Designing a minibinder against Sb8

The starting design is a helical minibinder of 81 residues that finds no reliable position on its target, Sb8. Nothing here comes from an assay: structures and effects on binding are all a model's predictions.

Target sequence: MPFPTLEQLKQQCRLDEDTTVEDDLLKTYAQAAIKRAENYLNRRLYEEAVPATDPDGLVVSDDVTLAIMLTVGYWYENREAQSIPMGFKALLEPYRYIPL

Starting binder sequence: SSSAEDAERRRELMLKAFRLILRLLRAYERRKRRGSSEDIEEFEEIVEELIRELRRILRSNDFEAYEEFIEEAREFLRRLQ

Predicted complex (target, then binder):
């Protein structure tokens, strides 16, 4: 399952899809949200298949997509915020890799 | 086909549910910034429970569950306004 697309992020944020002024900002937020998700999960995220070189990786599911979209929307609405939104951890918790 | 129609209806309901959660997060941020914390903890618990409920029904074809979630989220949002 692919990461959220720019179109999906714009639709969520109620932006006109013809408007490109904030495309770089949304892409930056998406990359940061993915990184935050990977750090919380202690796993790398992949769109289609986990490579044999990283068996602890996780294929993106709907829960992960929702967590990323919530985070991007939250940061877009609250440009001064640096925290993850409510629900981020609850969505991702079942997928956390906890060694030992 | 009915499979394709179910997928499209599920997508529409998922987007409606997602937008409502984002509106609730927005309302939470406004309350937190105003310094009114009287019931912030209860608000946080309700929103987190709603998000867990959405996760539970996500990608299902239980359209009634989606509609019940949407109405519950709308009712909570109305109480906050």
């Amino acid at each position: 399952m692919p990461f959220p697309t720019l179109e999906q992020l714009k639709q969520q944020c109620r932006l006109d899809e013809d408007t490109t002024v904030e495309d770089d900002l949304l892409k930056t937020y998406a990359q940061a949200a993915i990184k935050r998700a990977e750090n919380y999960l202690n796993r790398r995220l992949y769109e289609e298949a986990v490579p044999a070189t990283d068996p602890d990786g996780l294929v993106v599911s709907d829960d992960v997509t929702l967590a990323i979209m919530l985070t991007v929307g939250y940061w877009y609405e609250n440009r001064e915020a640096q925290s993850i939104p409510m629900g981020f951890k609850a969505l991702l918790e079942p997928y956390r890799y906890i060694p030992l | 086909s009915s499979s394709a129609e179910d997928a499209e209806r599920r997508r529409e309901l998922m987007l409606k549910a997602f937008r409502l959660i984002l509106r609730l997060l927005r309302a939470y941020e406004r309350r937190k910034r105003r310094g009114s914390s009287e019931d912030i903890e209860e608000f946080e618990e309700i929103v987190e429970e709603l998000i867990r409920e959405l996760r539970r029904i996500l990608r299902s074809n239980d359209f009634e569950a989606y509609e019940e979630f949407i109405e519950e989220a709308r009712e909570f949002l109305r109480r906050l306004q």

What does leucine in place of Glu48 do? This residue, on the binder's second helix, has no assignable contacts yet. Predicted affinity is higher, and the candidate becomes the running best. Leu48 rests against target Met86, whose greasy side chain probably suits leucine better than a charged carboxylate.

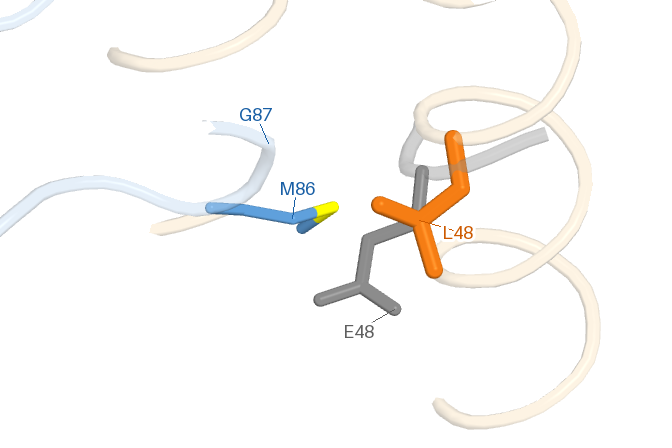
Leucine (new, orange) in place of Glu48 (old, gray), with target Met86 and Gly87 (blue). These views use one predicted model apiece and draw its polar contacts as dashes; the description keeps to bonds found in a majority of the models.

What about isoleucine in place of Val47, which also touches target Met86? Predicted affinity is about the same, so valine stays. Isoleucine still meets Met86, apparently gaining little from its extra carbon, while contacts elsewhere with target Met1, Asp62 and Leu70 drop away.

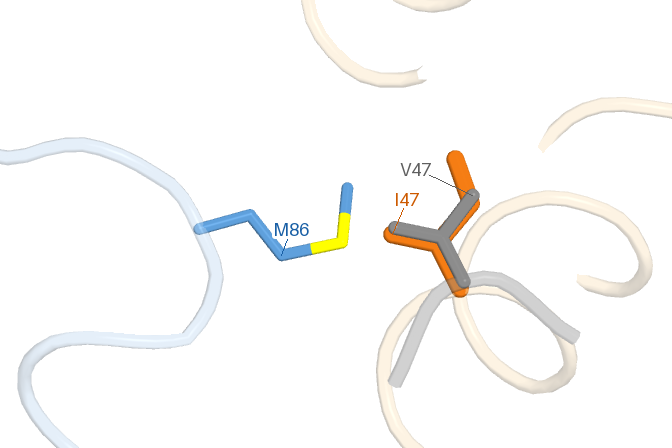
Isoleucine in place of Val47, with target Met86.

How does asparagine in place of Arg55 fare? The arginine forms a salt bridge with target Asp63 and lies against target Leu91. Predicted affinity is lower, and arginine stays. Short, neutral asparagine keeps only Leu91. Binder Arg59 now pairs with Asp63, but seemingly cannot make up the loss.

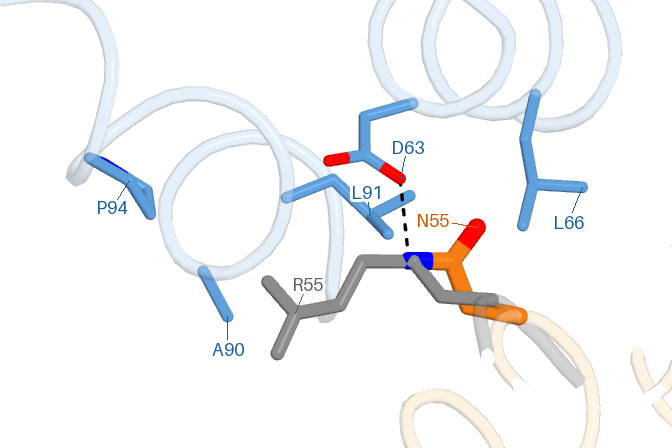
Asparagine in place of Arg55, with target Asp63, Leu66 and Leu91.

What comes of glutamine in place of Leu22 and isoleucine in place of Leu48? Leu22, on the first helix, touches target Gln12, Leu70 and Gly73; Leu48 touches target Met86. Predicted affinity hardly moves, and neither change is kept. Ile48 retains Met86, while Gln22 hydrogen-bonds to Gln12 and leaves its other partners. A polar gain may offset lost packing, though the two changes cannot be separated.

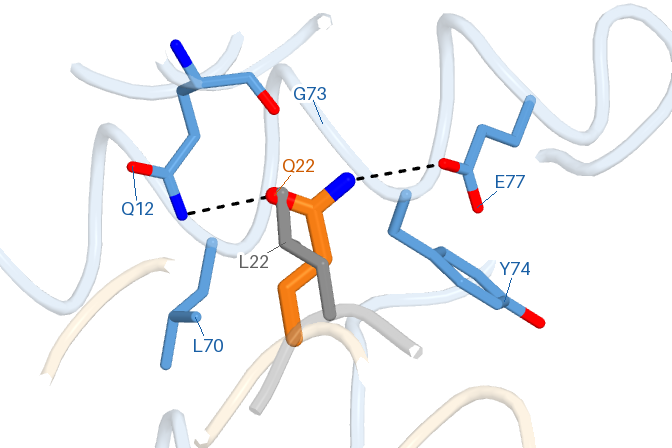
Glutamine in place of Leu22, with target Gln12, Leu70 and Gly73.

And aspartate in place of Glu29, with isoleucine in place of Arg59? Glu29, on the first helix, leans on target Tyr74; Arg59, on the second, touches target Met1 and forms a salt bridge with target Asp62. Predicted affinity is higher, and both carry forward. Asp29 hydrogen-bonds to Tyr74, binder Leu25 also reaches that ring, and Ile59 contacts target Asp63. The shorter acid may be better placed for bonding, but either change could be responsible. The gain comes despite losing the Asp62 bridge and another between binder Arg26 and target Glu77.

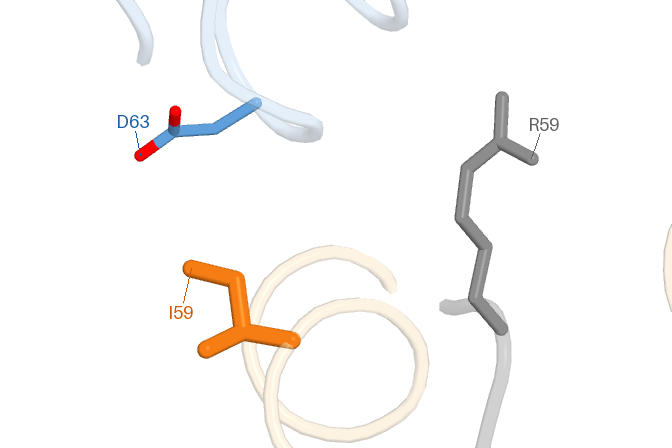
Isoleucine in place of Arg59, with target Asp63 and the old binder overlaid on the new pose.

What does phenylalanine in place of Tyr28 do? This first-helix tyrosine sits against target Met86. The candidate has lower predicted affinity and is dropped. Phenylalanine meets Met86 too, so the contacts do not explain why the hydroxyl matters.

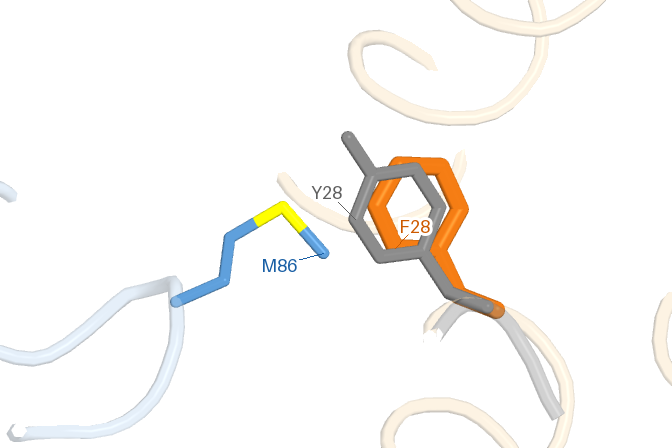
Phenylalanine in place of Tyr28, with target Met86.

How about proline in place of Leu22, which now touches target Leu70, Gly73 and Tyr74? Predicted affinity is essentially unchanged, and leucine stays. Proline keeps Gly73 and Tyr74, and binder Phe18 gains a backbone hydrogen bond to target Gln12. Proline usually strains a helix, so this result, like the glutamine one, suggests a tolerant position.

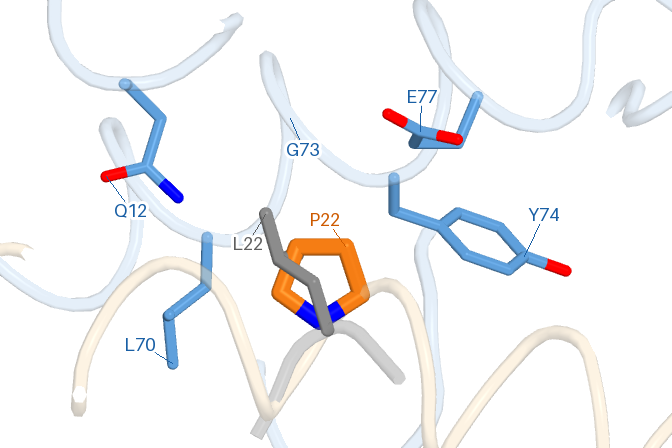
Proline in place of Leu22, with target Leu70, Gly73 and Tyr74.

What follows from methionine in place of Arg52? This second-helix arginine has no lasting partner on the target. Predicted affinity is higher, and methionine joins the running best. It settles against target Leu91, probably extending the hydrophobic interface. Meanwhile, binder Leu25 takes over from binder Ile21 and Leu22 against target Leu70.

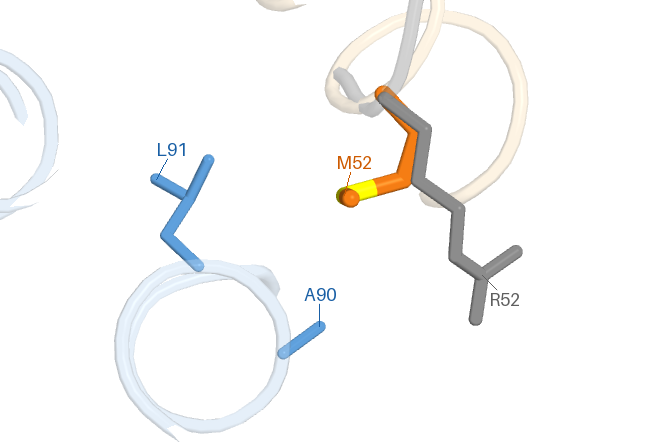
Methionine in place of Arg52, with target Ala90 and Leu91.

What about glutamate in place of Asp29 and threonine in place of Arg55? Asp29 hydrogen-bonds to target Tyr74, while Arg55 pairs with target Asp63 and touches target Leu91. Predicted affinity is far lower, and both are discarded. No dependable pose remains to show contacts. Losing the salt bridge is a plausible cause, given the asparagine result, but the longer acid may contribute.

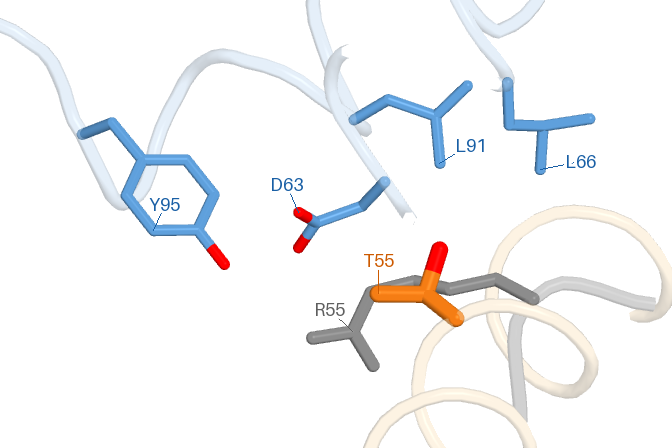
Threonine in place of Arg55, with target Asp63, Leu66 and Leu91.

How does glutamine in place of Asp29, the partner of target Tyr74, fare? Predicted affinity is lower, so aspartate remains. Glutamine only grazes Tyr74, and binder Leu25 loses both that ring and target Leu70. Glutamine and glutamate are each a carbon longer than aspartate and neither makes its hydrogen bond, suggesting that length matters.

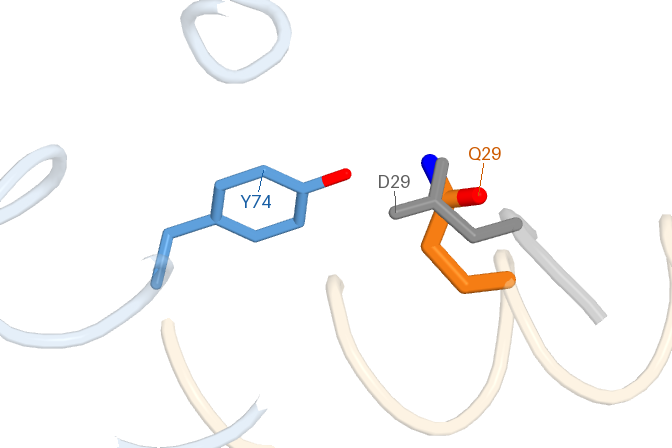
Glutamine in place of Asp29, with target Tyr74.

And valine in place of Glu44, a second-helix residue lying against target Met86? The change gives lower predicted affinity and is set aside. Valine also touches Met86, so contacts offer no explanation; its weaker preference for helices might.

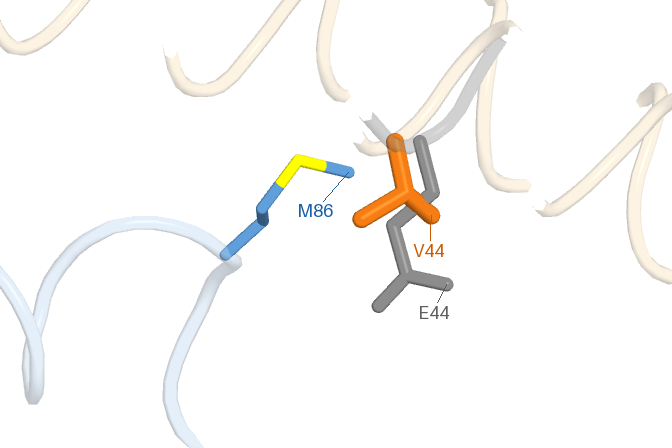
Valine in place of Glu44, with target Met86.

What comes of leucine in place of Ile21 and aspartate in place of Tyr28? Ile21 just brushes target Leu70, while Tyr28 rests on target Met86. Predicted affinity is lower, and the running best stands. Leu21 still only brushes Leu70, and Asp28 scarcely reaches Met86. Trading a ring for a small charge beside methionine is the likelier cause, though it is not tested alone.

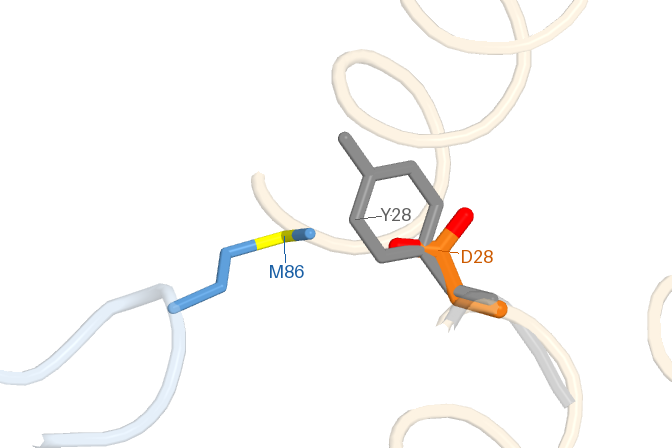
Aspartate in place of Tyr28, with target Met86.

What about phenylalanine in place of Leu54 and methionine in place of Leu58? Neither second-helix leucine contacts the target consistently. Predicted affinity is higher, and both changes are kept. Each new side chain reaches target Leu66, so longer hydrophobic reach probably helps, although their separate shares are unknown.

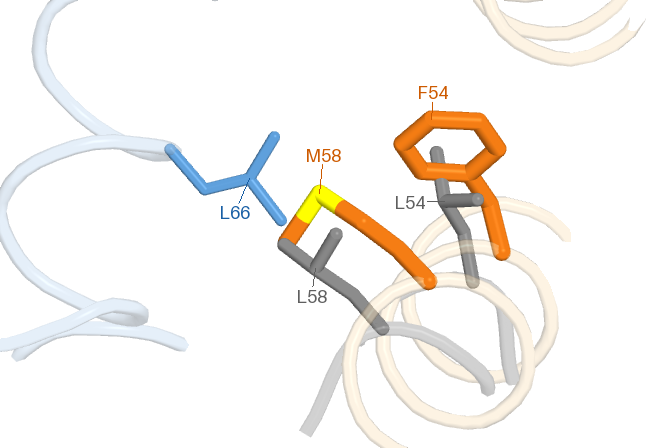
Phenylalanine in place of Leu54 and methionine in place of Leu58, with target Leu66.

What does isoleucine in place of Phe18 do? This first-helix ring nestles among target Gln12, Leu66, Met69 and Leu70. Predicted affinity comes out lower, and phenylalanine stays. Isoleucine keeps all but Leu70, which binder Ile21 and Leu22 pick up. The smaller, branched side chain probably fills the site less well.

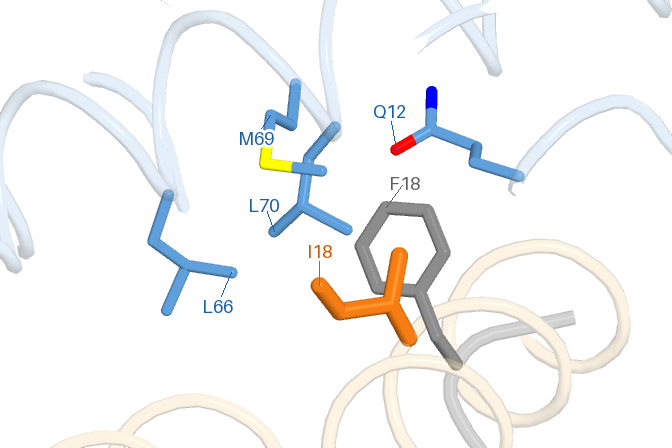
Isoleucine in place of Phe18, with target Gln12, Leu66, Met69 and Leu70.

How do methionine in place of Leu25 and threonine in place of Ser60 fare? Leu25 spans target Leu70, Tyr74 and Met86; Ser60 has no regular target partner. Predicted affinity is lower, and neither is kept. Met25 exchanges Leu70 for target Pro85, while Thr60 stays unengaged. Packing also slips at binder Asp29, Glu44 and Ile51, hinting that methionine disturbs the fit.

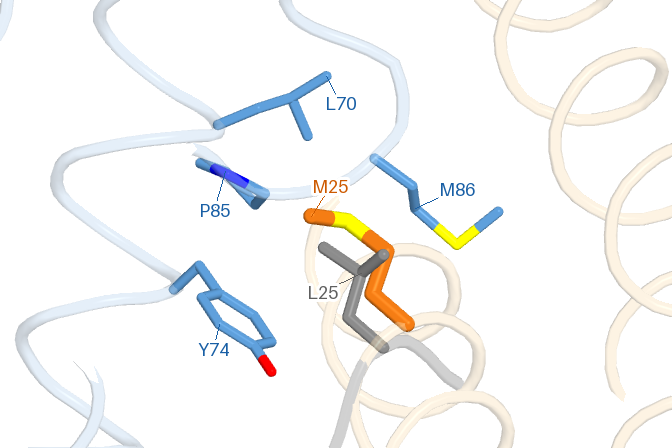
Methionine in place of Leu25, with target Leu70, Tyr74, Pro85 and Met86.

What if methionine in place of Leu25 comes with glutamate in place of Arg11? Leu25 has the partners just described, and Arg11, on the first helix, skims target Gln11. Predicted affinity is again lower, leaving the running best unchanged. Glu11 hydrogen-bonds to Gln11, but Met25 repeats its shift from target Leu70 to Pro85. Methionine is the shared suspect, though never tried alone.

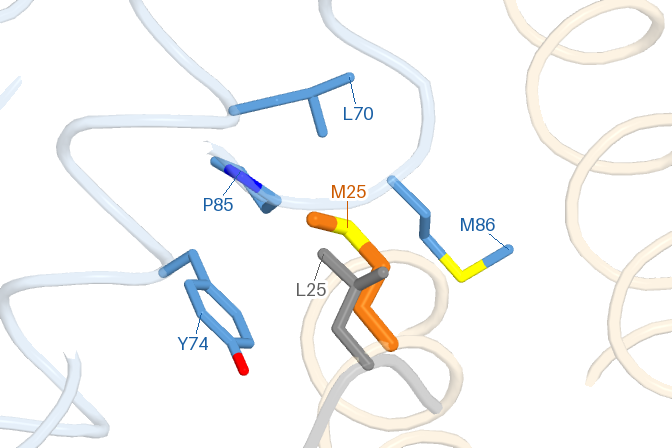
Methionine in place of Leu25, with target Leu70, Tyr74, Pro85 and Met86.

Which design is best overall? It carries Asp29, Leu48, Met52, Phe54, Met58 and Ile59, with far higher predicted affinity than the start and a confidently modelled interface.

Final binder sequence: SSSAEDAERRRELMLKAFRLILRLLRAYDRRKRRGSSEDIEEFEEIVLELIMEFRRIMISNDFEAYEEFIEEAREFLRRLQ

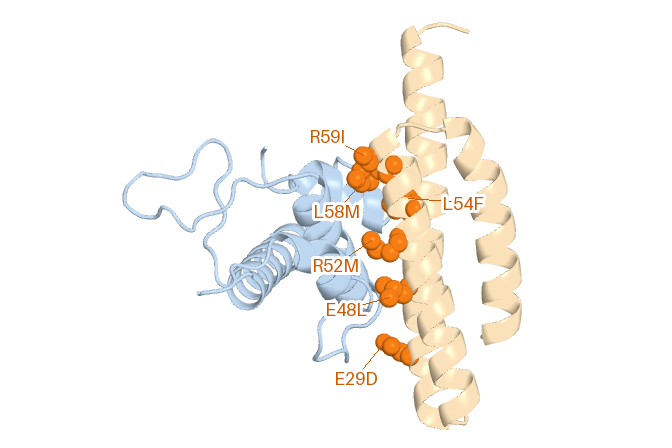
The final complex, with the target pale blue, the binder pale orange and side chains that differ from the start as orange spheres.

What does Sb8 want from a binder? The predictions favor two helices covering the target's hydrophobic Leu66, Leu70, Met86 and Leu91. On the binder's first helix, that means an aromatic ring at 18, leucine at 25 and tyrosine at 28. On the second, it means leucine or perhaps isoleucine at 48, methionine at 52, and the larger pair Phe54 and Met58. Polar support appears to come from binder Arg55 pairing with target Asp63, and from binder Asp29, introduced alongside Ile59, hydrogen-bonding to target Tyr74. Binder positions 22 and 47 tolerate the changes tried. The predictions disfavor shortening Arg55, lengthening Asp29, shrinking Phe18 or Tyr28, valine at 44 and, probably, methionine at 25.